User: What surface does this minibinder cover on its target, a DUF559 domain-containing protein from Pseudomonadota?

Target: MRREPTEAQAEIWSMVRGQRLGGLKFKRQEQLGDYIVDFVCFGSRLIVEADGSQHAESASDAVRDGWLQVQGFRVLRFWNNDILKNPEGVARVILDAAQPPLPNPSPTAGERQ

Starting binder: DIYEAYMKAKRELQELANSNDIDIMEKFLKLQEKYKGNEYFYRIMEPIFKQYKAIIERKAAELKAAAAQ

Computed backbone of the complex, before any changes:
Amino acid sequence: MRREPTEAQAEIWSMVRGQRLGGLKFKRQEQLGDYIVDFVCFGSRLIVEADGSQHAESASDAVRDGWLQVQGFRVLRFWNNDILKNPEGVARVILDAAQPPLPNPSPTAGERQ
Amino acid sequence: DIYEAYMKAKRELQELANSNDIDIMEKFLKLQEKYKGNEYFYRIMEPIFKQYKAIIERKAAELKAAAAQ
């Protein structure tokens, strides 16, 4: 359900807007299928969500996350308290999670000079 | 710190993925259960466990195939 941004959502947006976090391009309140996600980076297929609910395990959440995962997205959720009290730690996790899991080639592509 | 906890789990997964243990998949599942014991932290770590699960499944299949020779 789309609603006005929470304090935690505003904090995440402040971290990622304008490609300021590692050059990653995030969109907010993006529709994917029948679902609207808090934040998505299409380049890394990473979804980031703020969670203020004490219940993270509702059946509707499991169905939604499963569908998003089938589409190739990873869903990374942070508790609102972590976002507000440790935004630097949250930002670092987001940046790392957006990286490919396998070693990437050298920027020069050469093995040696 | 949630970043430090995340990185510790990542290092453990990397070390396991680099091993040549024939029981690597069993060890992965035990490691996952260890972290699932703290649902609060596991919510943050789940994506990296999913990434490494695919890597470790592939390696387990390779090790099993080599052992059947």

Expert: It covers the target's strand from R74 to W79 and the neighbouring helical surface from D82 to D96. In binder helix 1, I2, Y3 and Y6 lie against a patch that includes target F78 and V93, while Y6 and K10 make polar contacts with target D96. Binder helix 3 follows the strand, and the loop residues D1 and Y40 hydrogen-bond to target N86 and D82, respectively. All structures and outcomes here are computed predictions, not laboratory measurements.

User: How does a candidate with I44V and K50I fare?

Expert: It scores far below the starting design. In binder helix 3, I44 rests on target F78 and K50 grazes target Q69. With both edited, the binder cannot be placed reliably, and this candidate alone cannot show which edit is responsible.

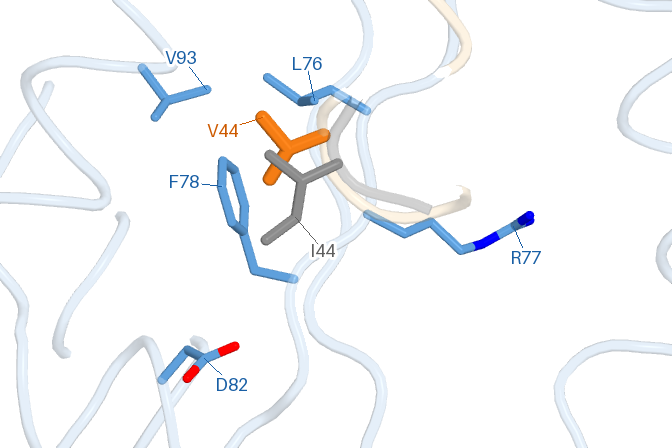
Binder edit I44V, overlaid on the earlier pose, with the old side chain gray, the new one orange and target residues, including L76, F78 and V93, blue. The close-ups each come from a single predicted structure, whose polar contacts are dashed; some don't hold up in repeat predictions, and the text doesn't count them.

User: What about K10R?

Expert: This also lands far below the start. Binder K10 forms a salt bridge with target D96, whereas the arginine version has no dependable pose. The charge is unchanged, so lysine's shape or reach may matter.

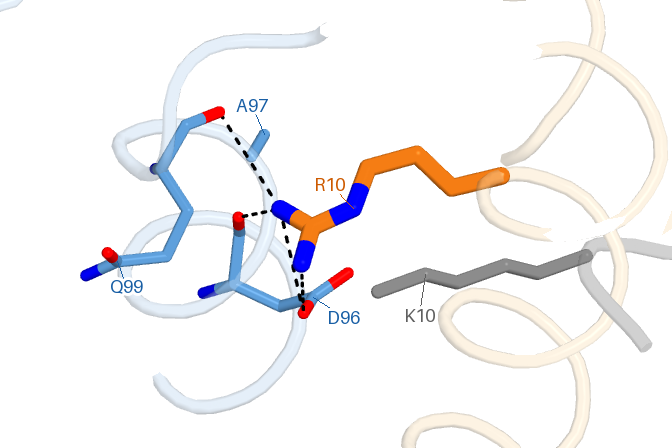
Binder edit K10R near target D96, A97 and Q99.

User: And Y3F with I55V?

Expert: The pair scores level with the start. Binder F3 lies against target R92 and V93 just as tyrosine does, suggesting the hydroxyl is dispensable. In helix 3, V55 gives up only a glancing contact with target L102.

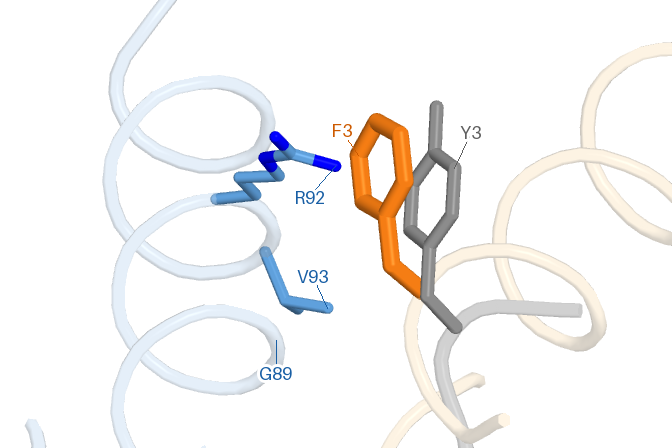
Binder edit Y3F beside target G89, R92 and V93.

User: What does Y40G do?

Expert: It scores about the same as the start. Binder Y40 touches target W79 and D82 and hydrogen-bonds to the latter. Glycine loses those side-chain contacts, and binder I2 leaves target V90, but a new backbone hydrogen bond to target W79 may compensate.

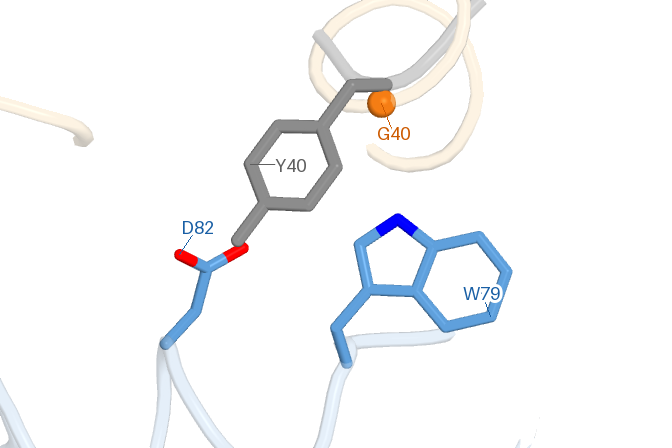
Binder edit Y40G with target W79 and D82.

User: How about Y40I together with Q51M?

Expert: That candidate falls far below the start. It replaces the tyrosine at target W79 and D82 and the helix 3 glutamine against target R74 and P101. Both new side chains are nonpolar, but no trustworthy pose emerges, and their effects cannot be separated.

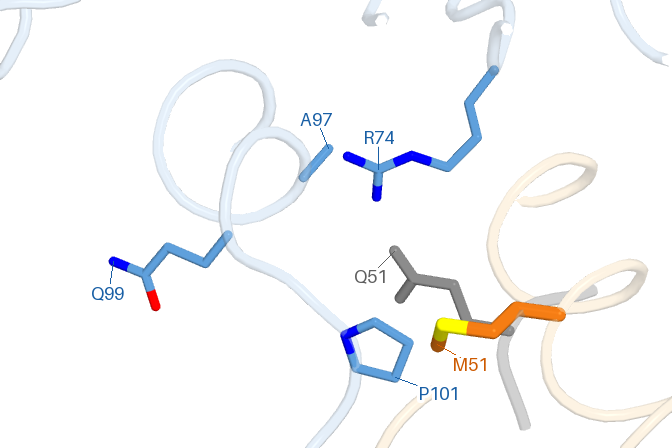
Binder edit Q51M near target R74, A97 and P101.

User: What happens with E39Y?

Expert: It scores on a par with the start. Binder E39, in a loop, has no consistent partner, while tyrosine reaches target W79. The added aromatic contact brings no evident gain.

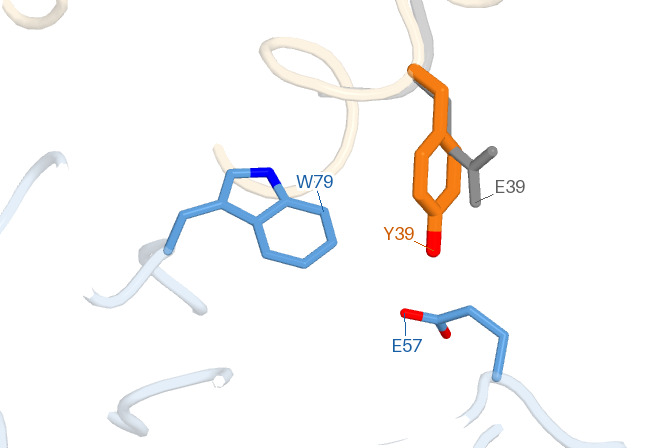
Binder edit E39Y with target E57 and W79.

User: And I44V alone?

Expert: It scores above the start and is carried forward as the best design so far. Valine still sits on target F78. Binder R43 gains a backbone-to-backbone hydrogen bond with target R77, and their positive charges no longer crowd each other. Binder P47 reaches target R74, though binder I2 loses target D82 and V90. The smaller side chain may let helix 3 settle against the strand. This also points to K50I, alone or in combination, as the problem in the earlier pair.

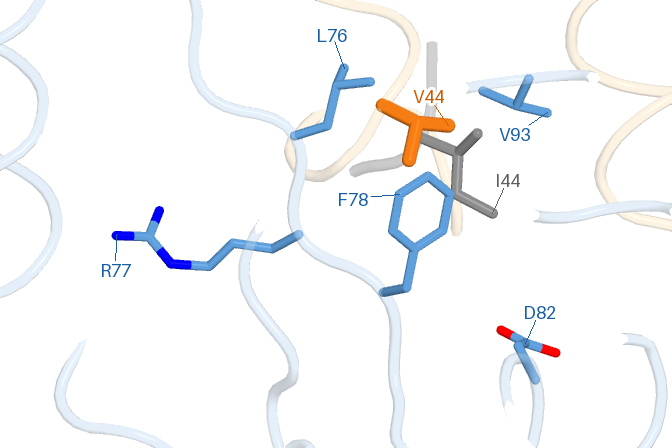
Binder edit I44V among target L76, R77 and F78.

User: What does adding Y42D do?

Expert: The candidate scores level with the best design so far, and the edit is not kept. Neither residue at this helix 3 position holds a target contact. Elsewhere, binder Q51 gains a hydrogen bond to target R74 and binder I55 meets target P103, without apparent benefit.

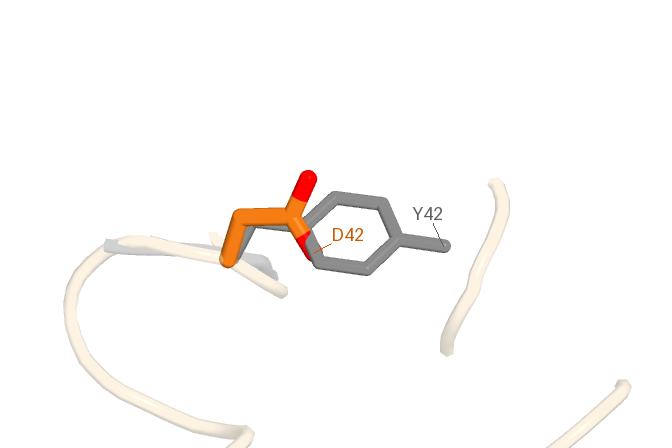
Binder edit Y42D, with no target residue near enough to draw.

User: How do Q32E and E39K fare together?

Expert: They score above the best design so far, and both join I44V. Binder position 32, in helix 2, has no lasting target contact either way. Position 39 already touches target W79 in the I44V design and still does as lysine. A positive side chain may suit that aromatic ring better, but neither edit can be credited separately.

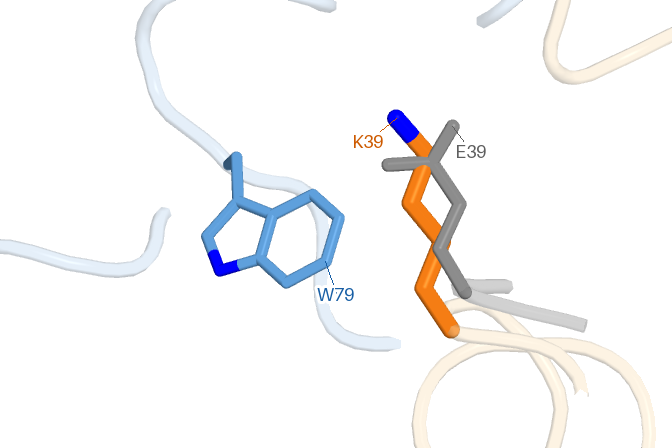
Binder edit E39K beside target W79.

User: What about D1S?

Expert: It scores far below the best design so far. Binder D1 hydrogen-bonds to target N86, which serine only brushes. Binder K39 also leaves target W79, and binder R43 loses its backbone bond to target R77. New contacts from binder I2 to target D82 and binder Y40 to target W79 suggest a wider shift in the interface.

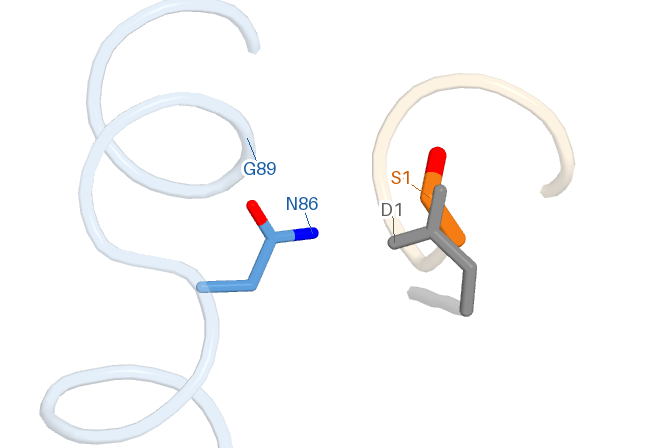
Binder edit D1S near target N86 and G89.

User: What does Y42D do with E32 and K39 present?

Expert: Here it scores below the best design so far. Position 42 still has no stable target contact, but binder Y40 stops packing against target D82. The effect is probably indirect and dependent on the surrounding sequence.

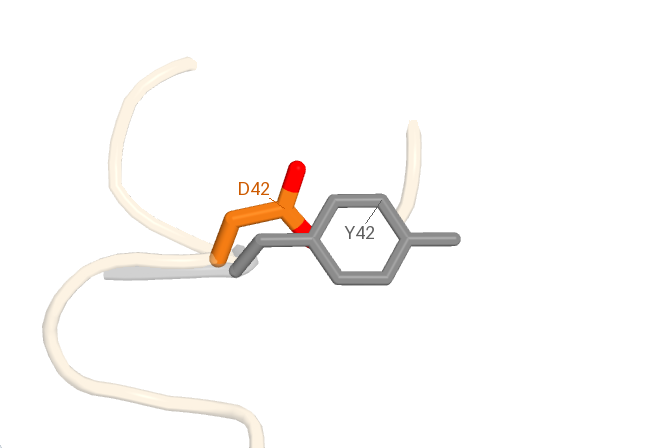
Binder edit Y42D, with no target residue within drawing range.

User: And R43K?

Expert: It roughly ties with the best design so far. Lysine preserves the salt bridge to target D51, the backbone bond to R77 and the packing against R77 and W79. Either positive side chain seems to serve.

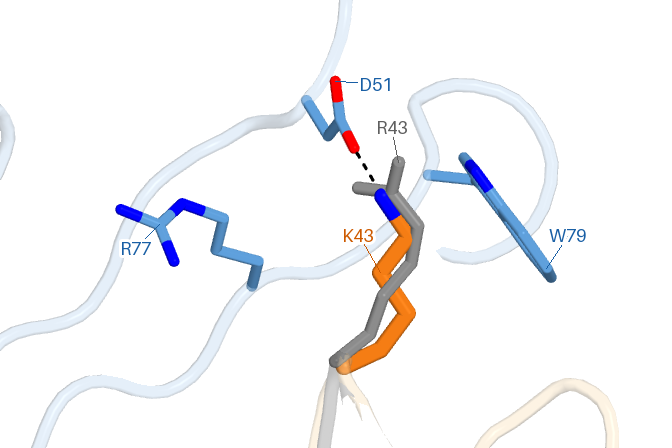
Binder edit R43K with target D51, R77 and W79.

User: What about Q14N with R43G?

Expert: This candidate comes in below the best design so far. Glycine keeps the backbone bond to target R77 but loses the D51 salt bridge and the side-chain packing. Binder K39 and Y40 leave target W79, and Y40 loses its hydrogen bond to target D82. In helix 1, N14 skims target L102 and P103, where glutamine has no regular contact. R43G is the likelier cause, though it is not isolated.

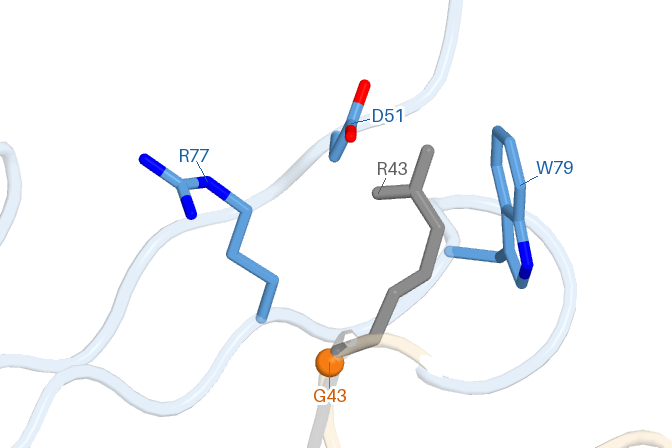
Binder edit R43G near target D51, R77 and W79.

User: How does K39W do?

Expert: It scores far below the best design so far. Both residues lie against target W79, so the contacts do not explain the drop. Lost charge or excess bulk could contribute, although tyrosine is tolerated here in the starting design.

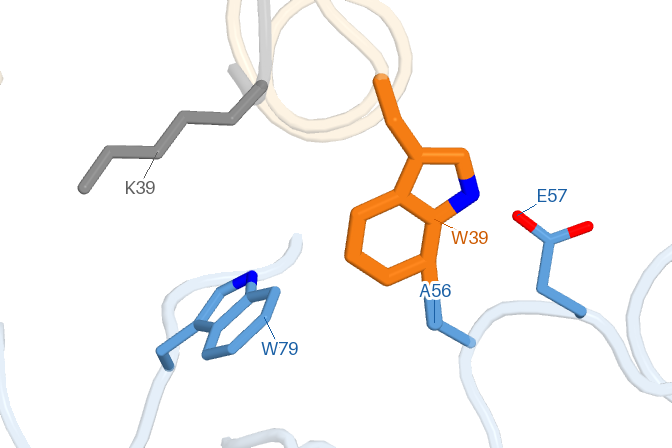
Binder edit K39W with target A56, E57 and W79.

User: And K10Y?

Expert: It drops far below the best design so far. Tyrosine cannot reproduce lysine's salt bridge to target D96, and the binder's placement becomes uncertain. Taken with K10R, this suggests a need for both charge and fit.

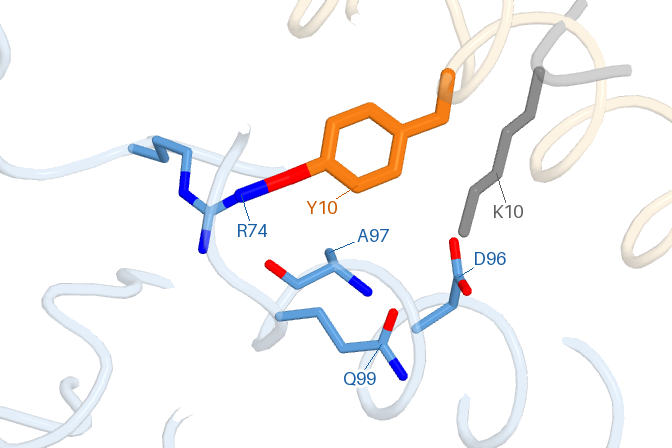
Binder edit K10Y near target R74, D96 and A97.

User: What does K50N change?

Expert: It scores about even with the best design so far. Binder K50 hydrogen-bonds to target Q69 in that design, while asparagine finds no steady partner, so the bond appears expendable.

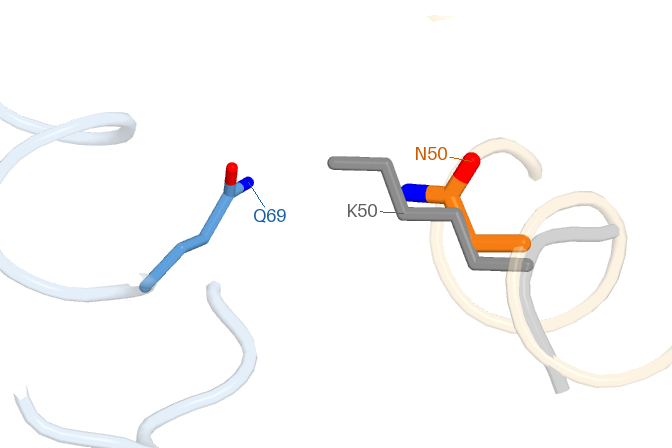
Binder edit K50N beside target Q69.

User: What happens with Y3D?

Expert: It scores much like the best design so far. Aspartate gives up target R92 and V93, stays against G89 and adds a hydrogen bond to N86. Binder M7 reaches target D96 and binder V44 reaches target L76, which may help offset the lost ring.

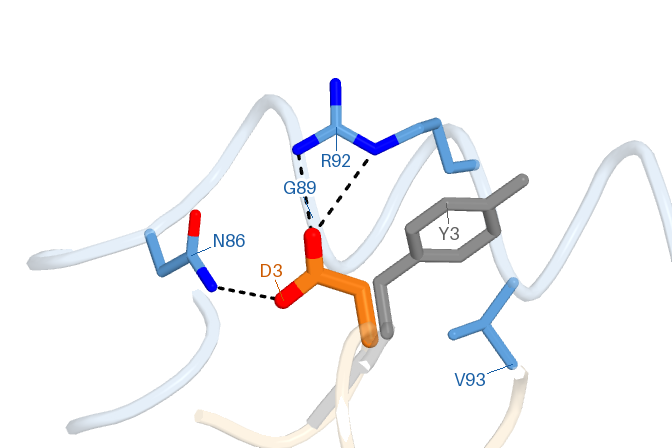
Binder edit Y3D among target N86, G89, R92 and V93.

User: Which design is best overall, and what does this target want?

Expert: The best carries Q32E, E39K and I44V. It scores far above the start, with a confidently predicted interface.

Final binder: DIYEAYMKAKRELQELANSNDIDIMEKFLKLEEKYKGNKYFYRVMEPIFKQYKAIIERKAAELKAAAAQ

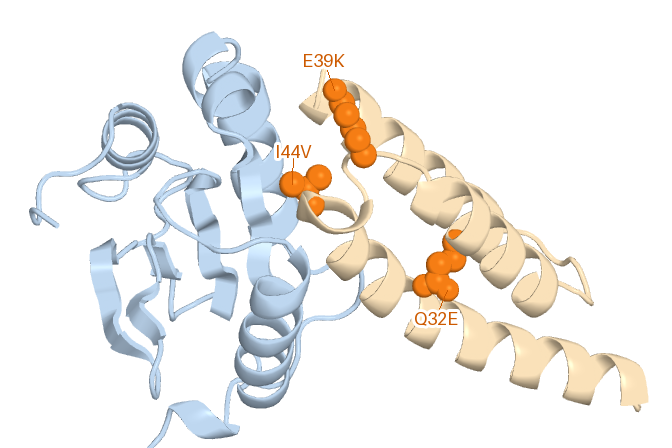
The final complex, with the target pale blue, the binder pale orange and the side chains changed by Q32E, E39K and I44V as orange spheres.

Along the target's helical surface, the predictions favor binder D1 bonding to target N86 and binder K10 pairing with target D96. Binder I2 on target F78 and Y6 on target V93 and D96 complete that patch, though neither is varied. Along the strand, they favor a compact valine at binder 44 against target F78, and arginine or lysine at binder 43 for target D51. Binder K39 beside target W79 is favored in company with E32.

Binder positions 3, 40 and 50 tolerate some changes without gaining from them. The predictions argue against serine at 1, arginine or tyrosine at 10, tryptophan at 39, and aspartate at 42 once E32 and K39 are present. They also disfavor K50I with I44V, Y40I with Q51M, and Q14N with R43G.